Refining a nanobody against a DUF503 protein

The target, a DUF503 domain-containing protein from a candidate division WOR-3 bacterium: MTVNLLIIDCLCGNGHSLKDKRRFLNSLFAQLKKEFNISIVEIDYQDLWQRSKLAICFVNNSSENSFKTKNNLLKFLENYPNFTILDYHYQKLY

The starting nanobody: EVQLLESGGGLVQPGGSLRLSCAASGRTFTIAAIGWFRQAPGKGREFVATINWVLGRTYYGDSVKGRFTISRDNSKNTAYLQMNSLRAEDTAVYYCAAGENFSRGYSNTNEYQYWGQGTQVTVSS

A model of the two together, with the target as the first chain:
Amino acid sequence: MTVNLLIIDCLCGNGHSLKDKRRFLNSLFAQLKKEFNISIVEIDYQDLWQRSKLAICFVNNSSENSFKTKNNLLKFLENYPNFTILDYHYQKLY
Amino acid sequence: EVQLLESGGGLVQPGGSLRLSCAASGRTFTIAAIGWFRQAPGKGREFVATINWVLGRTYYGDSVKGRFTISRDNSKNTAYLQMNSLRAEDTAVYYCAAGENFSRGYSNTNEYQYWGQGTQVTVSS
Repeated sequence: MTVNLLIIDCLCGNGHSLKDKRRFLNSLFAQLKKEFNISIVEIDYQDLWQRSKLAICFVNNSSENSFKTKNNLLKFLENYPNFTILDYHYQKLY
Repeated sequence: EVQLLESGGGLVQPGGSLRLSCAASGRTFTIAAIGWFRQAPGKGREFVATINWVLGRTYYGDSVKGRFTISRDNSKNTAYLQMNSLRAEDTAVYYCAAGENFSRGYSNTNEYQYWGQGTQVTVSS
């Protein structure tokens, strides 16, 4: 059993308000949870209209499967409209 | 563990070309980026190029942009550095490096946990 953390620093949406950003993130989170068994939350830049830092947590049954899920999450986000990955950091917590 | 093995170095005339290879083995599923750095005598390691292994994005140092191309073959777990229009100042030991994460600091050596032994490139008439 592995417990995994993926931190993503990003530009998100092209909105002109925090309300626009929240709407964008709510849609993104819903689509991510539809495709992946994850927990996700914004952990920084809550006061910026187009910047965010996201924390994604998930469990898996092996190190190799954990990296596979991480890579699939990153590929999903790379192809998501109006979302730009700036940095990512993966860490196995357990 | 990840092990890296460089090949393809040698002696070439100015204006010539070389293709370097970096073969990865071991726990290669952990690789997020493979980069190339070079070190001339008496100097520190200079960033040459990197490729984000997962996303396929490529990045180049200013001194090589337009002349060098980094690429990958995932089926062989191998990265390549095509070096064209070589100059005397390109003479160095070239190291490949692999990192388990990716950031905008990709030009810093501390972003890479695994290093090859290096291959010599000499550009001389």

The site pairs a helical stretch of the target, from Ser63 to Glu78, with strand residues Asp9, Arg51 and Ile85 through Tyr90. Numbering runs sequentially along each chain, with no antibody scheme. All structures and outcomes here are computed, not measured, and may be mistaken. Each candidate makes swaps in the parent, the best binder so far, and is compared with it.

1. Q: True or false: F29Y/N52Y/L55Q/N101Y would favor binding. A: False; predicted binding is far weaker. In the parent, Phe29 and Leu55 rest on the target's helix, while Asn52 and Asn101 hydrogen-bond to its strand. The candidate has no reliable pose, and no single swap can be blamed.

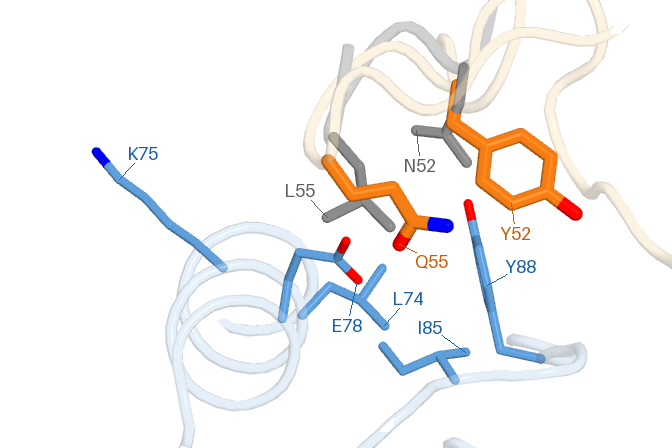
L55Q/N52Y near target Leu74, Glu78 and Tyr88, with old side chains gray, new ones orange and target residues blue. Dashes in these pictures mark polar contacts in a single prediction; the description keeps to bonds found in a majority of the models.

2. Q: Which way does E100W shift affinity? A: Sharply downward, in the prediction. Glu100 in the binder's CDR3 has no steady target contact, yet tryptophan there leaves the docking uncertain. The large ring may not fit.

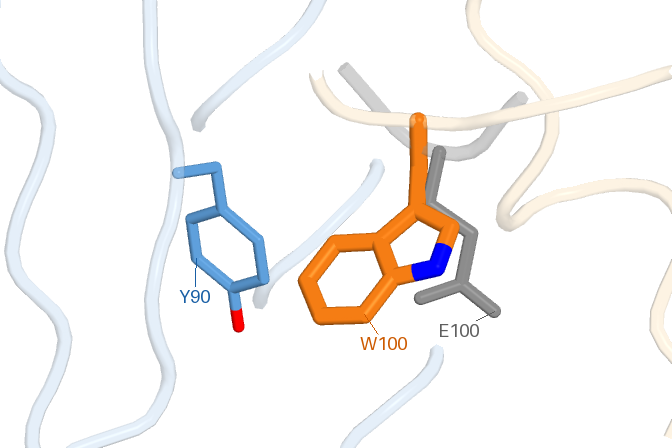
E100W laid onto the parent's pose, near target Tyr90.

3. Q: Does R27S/T30I/F102W/N108S make the binder stickier? A: Yes, it is predicted to be stickier, and becomes the parent. Binder position 27 loses its hydrogen bond to target Ser63, and 108 remains out of contact. Ile30 still touches target Phe67, and Trp102 keeps the packing and backbone hydrogen bond with target Tyr88. More hydrophobic surface against these rings may help, but the credit belongs to the group.

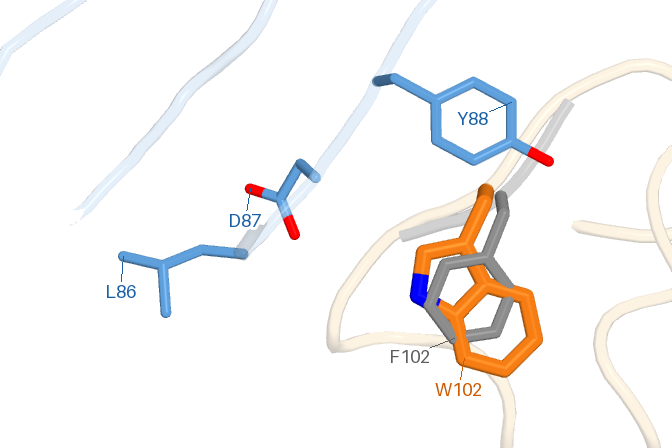
F102W beside target Leu86, Asp87 and Tyr88.

4. Q: True or false: I30V/V54H/S103F/R104Y would favor binding. A: False; modelled binding suffers badly, and no clear pose emerges. The swaps remove Arg104's salt bridges to target Asp9 and Asp87, and put a larger, more polar ring where Val54 meets the target's helix. Either could contribute.

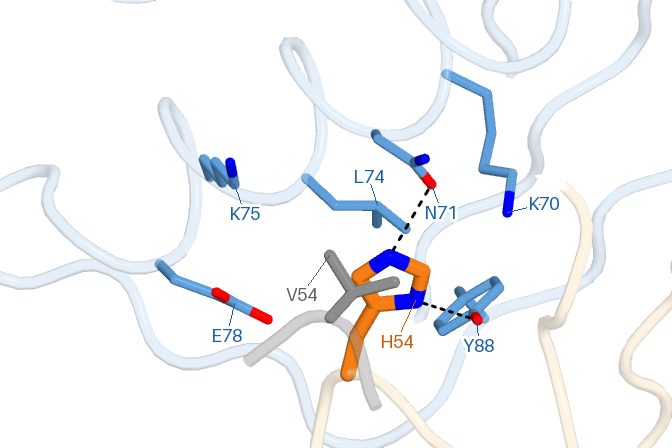
V54H near target Asn71, Leu74 and Lys75.

5. Q: Which way does L55I/W102F move affinity? A: Predicted affinity drops steeply. Binder Phe102 retains the contacts with target Tyr88, while Ile55 in CDR2 keeps target Glu78 but loses Leu74. Isoleucine branches closer to the backbone and may fit less well, though that hardly explains so large a drop.

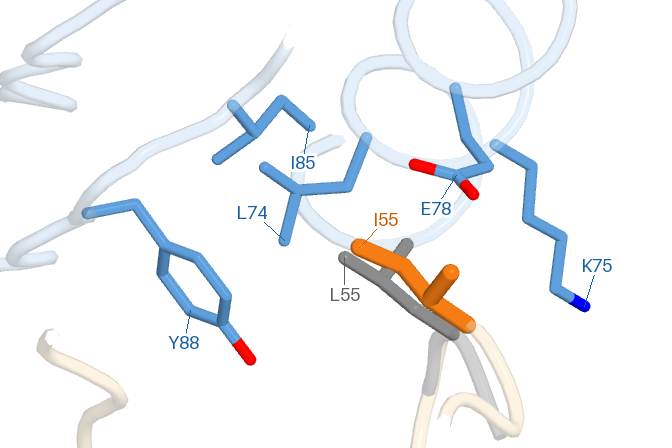
L55I near target Leu74 and Glu78.

6. Q: Does A32D make the binder stickier? A: No, it is predicted to be about equally sticky, so the parent stays. Ala32 in CDR1 simply touches target Tyr88; aspartate adds a hydrogen bond to it and a salt bridge to target Lys70. However, binder Asn101 loses hold of target His89 and Tyr90, which may cancel the gain.

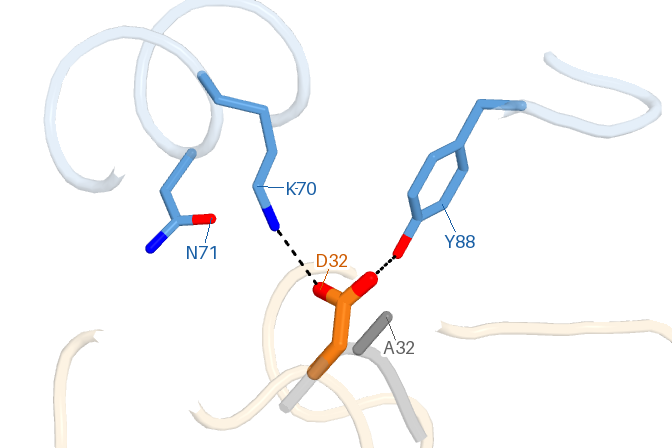
A32D with target Lys70, Asn71 and Tyr88.

7. Q: True or false: R57Y/N101Y/S103H/R104F would favor binding. A: False; expected binding is much poorer, with no dependable pose. Binder Arg57 pairs with target Glu78, and Arg104 with target Asp9 and Asp87. Uncharged rings cannot replace those salt bridges, which is probably part of the cost.

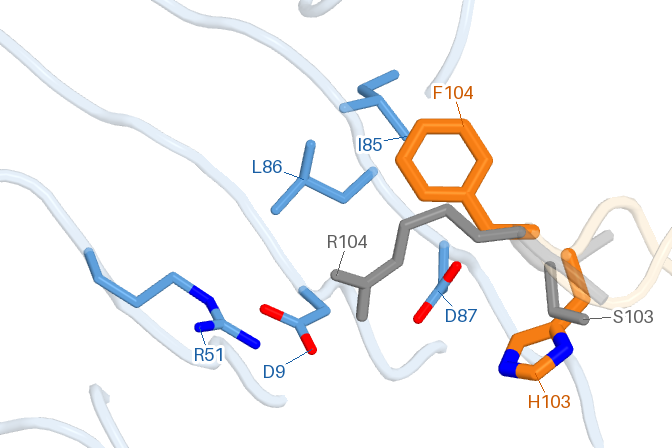
S103H/R104F laid onto the parent's pose, near target Asp9, Arg51 and Asp87.

8. Q: In which direction does T58I shift affinity? A: Upward; predicted affinity rises, and this becomes the parent. Neither residue at this CDR2 position steadily touches the target, and binder Ala32, Val54 and Leu55 even lose some packing. The contacts do not explain the gain.

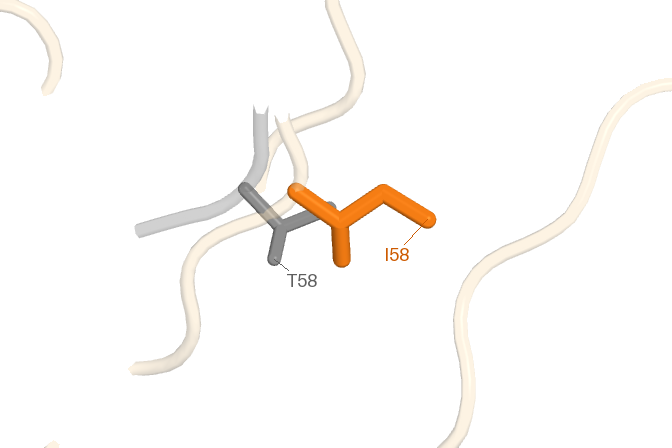
T58I, with no target residue close enough to draw.

9. Q: Does S27R/A32D make the binder stickier? A: No, it is modelled as less sticky. Binder Arg27 regains the hydrogen bond to target Ser63, and Asp32 engages target Lys70 and Tyr88. CDR2 gains packing too, but Phe29 leaves target Ser63 and Asn101 leaves target His89, losses that may outweigh the additions.

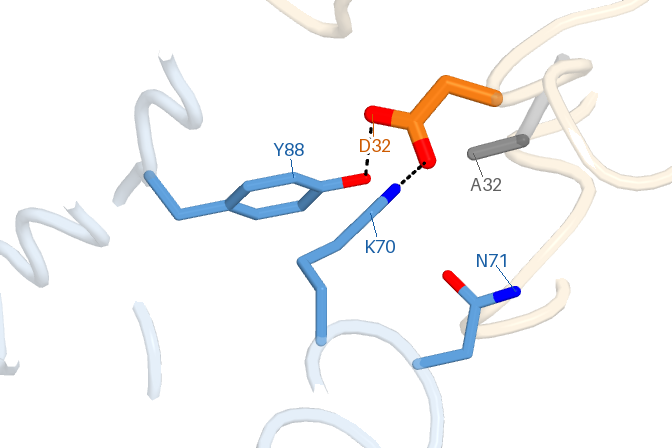
A32D beside target Lys70 and Tyr88.

10. Q: True or false: F29S/E100Y/N101D/R104N would favor binding. A: False; computed binding is far weaker, and the pose shifts. Binder Ser29 moves to target Lys68 and Asn71, Tyr100 takes over target Phe67, and Asp101 bonds to target Tyr88. Asn104 has no steady partner, while Arg57's salt bridge and Trp102's backbone bond vanish. The new contacts appear to be poor substitutes.

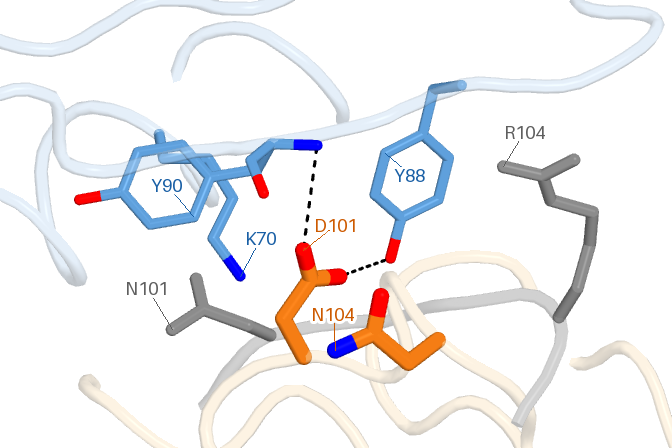
N101D/R104N near target Lys70, Tyr88 and Tyr90, with the parent laid onto the new pose.

11. Q: Which way does I30D/V54N/L55M/N101W shift affinity? A: Far downward, by prediction, with no trustworthy pose. Polar side chains replace hydrophobic ones facing target Phe67 and Leu74, and a bulky ring replaces the asparagine bonded to target His89. Any of these could hurt.

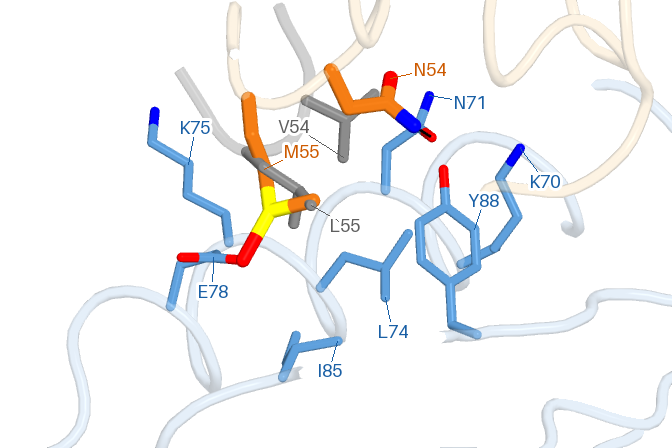
V54N/L55M near target Asn71, Leu74, Glu78 and Tyr88.

12. Q: Does R104E make the binder stickier? A: No, it is predicted to be less sticky. Binder Glu104 still touches target Leu86 and bonds through its backbone to target Asp87, but the salt bridges to Asp9 and Asp87 are gone. A negative charge now sits beside Asp87, suggesting that this patch prefers a positive partner despite nearby target Arg51.

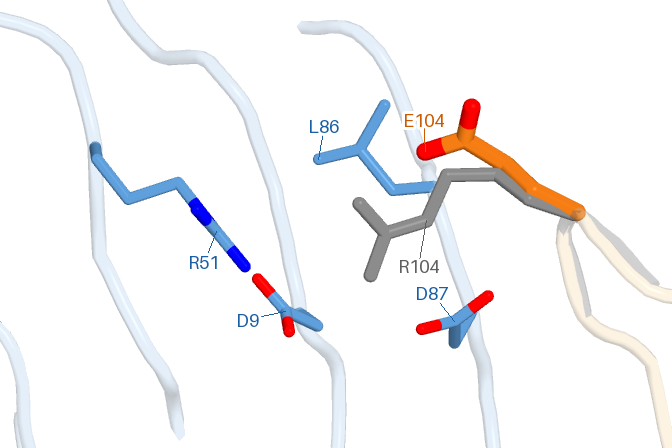
R104E among target Asp9, Arg51, Leu86 and Asp87.

13. Q: True or false: A32D alone would favor binding now that the parent carries Ile58. A: False; predicted binding weakens. Asp32 again bonds to target Lys70 and Tyr88, while Asn101 loses target His89 and Phe29 loses target Ser63. This echoes candidate 9, suggesting that its decline did not require S27R.

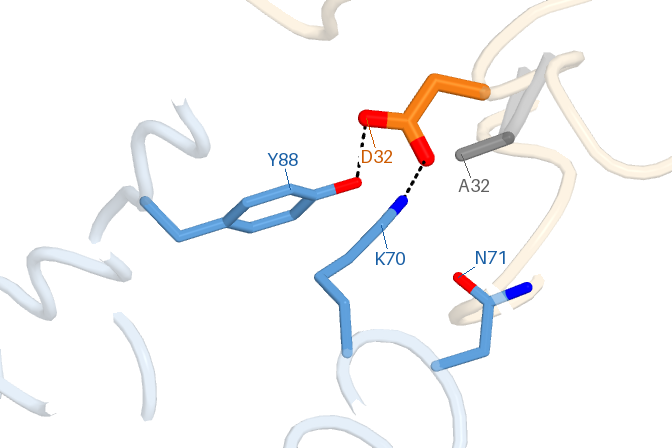
A32D near target Lys70, Asn71 and Tyr88.

14. Q: Which way does W102F move affinity? A: Neither way; predicted affinity is about unchanged, and the parent stays. Binder Phe102 keeps the contacts with target Tyr88 and adds Leu86. Binder Asn101 gains packing against that tyrosine as Asn52 loses its hydrogen bond to it. Either ring seems acceptable, which points toward L55I in candidate 5, although that parent differed.

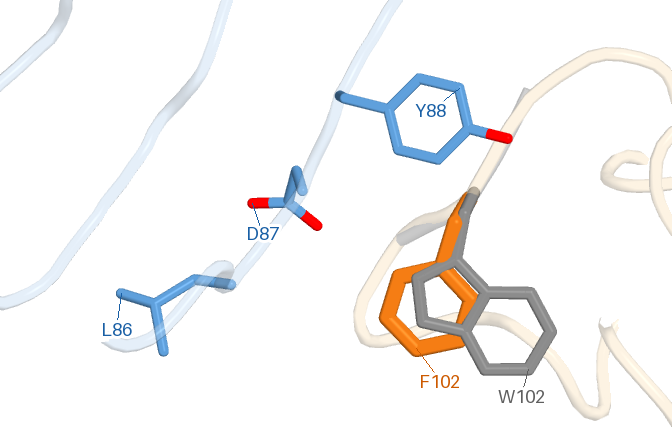
W102F beside target Leu86, Asp87 and Tyr88.

15. Q: Does I30V/L55Q/S103A/R104H make the binder stickier? A: No, it is predicted to be far less sticky, and cannot be placed reliably. Mostly neutral histidine is probably a poor stand-in for Arg104 at the target's aspartates, and glutamine is more polar than the leucine lying against target Glu78 and Tyr88. The individual effects remain unresolved.

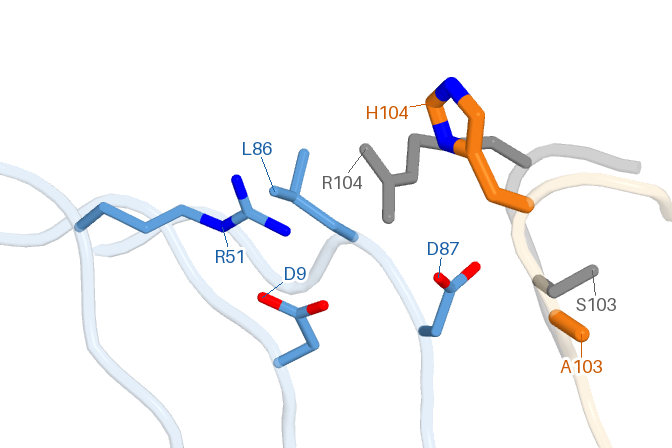
S103A/R104H near target Asp9, Leu86 and Asp87.

16. Q: True or false: F29P/L55V/R57H/S103A would favor binding. A: False; modelled binding falls sharply, with no settled pose. The binder gives up its aromatic ring against target Phe67 and the arginine that reaches target Glu78 and the Ile85 backbone. CDR1 and CDR2 may both lose their footing.

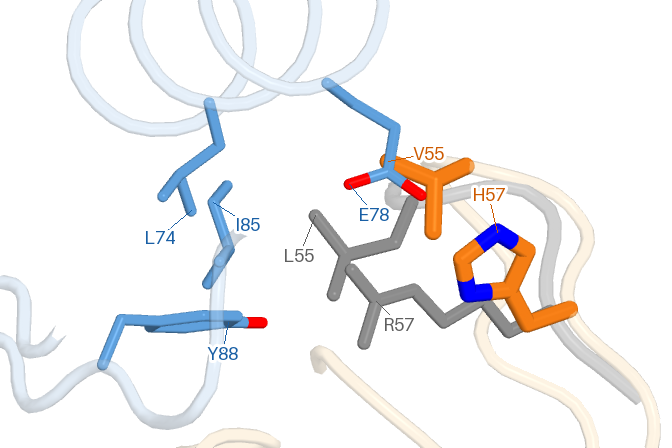
L55V/R57H laid onto the parent's pose, near target Glu78, Ile85 and Tyr88.

17. Q: In which direction does N101V shift affinity? A: Steeply downward in the prediction, leaving the pose uncertain. Binder Asn101 hydrogen-bonds to target His89 and the Tyr90 backbone. Valine's side chain cannot do this, so this lone swap suggests that asparagine's polarity or shape matters greatly.

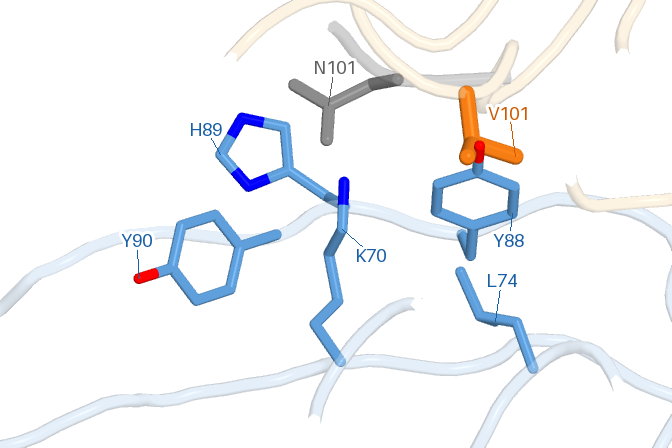
N101V laid onto the parent's pose, near target Tyr88, His89 and Tyr90.

18. Q: Does A32D/W53D make the binder stickier? A: Yes, it is predicted to be stickier, and both swaps are kept. Asp32 bonds to target Lys70 and Tyr88, while Asn101 loses its hydrogen bond to target His89 but stays packed against it. In CDR2, Trp53 only grazes target Lys75, and Asp53 has no steady contact. Since A32D alone sets this parent back, W53D makes the difference here, perhaps through longer-range attraction to the target's lysines.

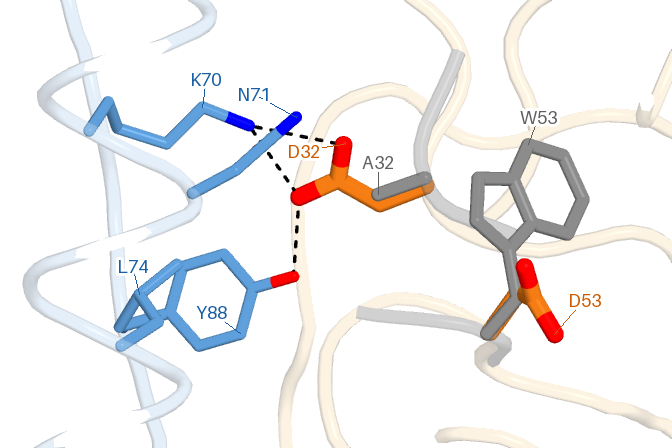
A32D/W53D near target Lys70, Asn71, Leu74 and Tyr88.

The best design is candidate 18, carrying R27S/T30I/A32D/W53D/T58I/F102W/N108S. It is predicted to bind far better than the start, with a confidently modelled interface.

Its sequence: EVQLLESGGGLVQPGGSLRLSCAASGSTFIIDAIGWFRQAPGKGREFVATINDVLGRIYYGDSVKGRFTISRDNSKNTAYLQMNSLRAEDTAVYYCAAGENWSRGYSSTNEYQYWGQGTQVTVSS

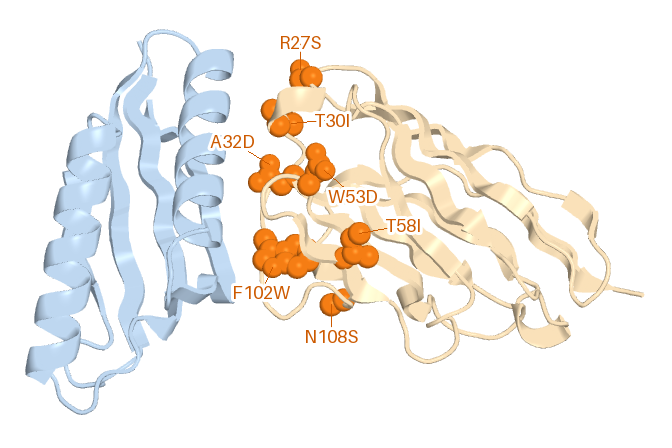
The final complex, with the target pale blue, the binder pale orange and side chains that differ from the start as orange spheres.

Along the target's strands, the predictions favor a binder with arginine at 104 for Asp9 and Asp87, tryptophan or phenylalanine at 102 against Tyr88, and asparagine at 101 for His89 and Tyr90. Along the helix, they favor hydrophobic Phe29 and Ile30 against target Phe67, Val54 and Leu55 near target Leu74 and Glu78, and Arg57 paired with that glutamate, although this evidence comes from grouped swaps.

The predictions also favor binder Ile58, despite its lack of contact, and Asp32 facing target Lys70, but only alongside Asp53 among the combinations tried. They argue against a negative charge at 104, valine at 101, tryptophan at 100, and replacing several interface anchors at once with different chemistry.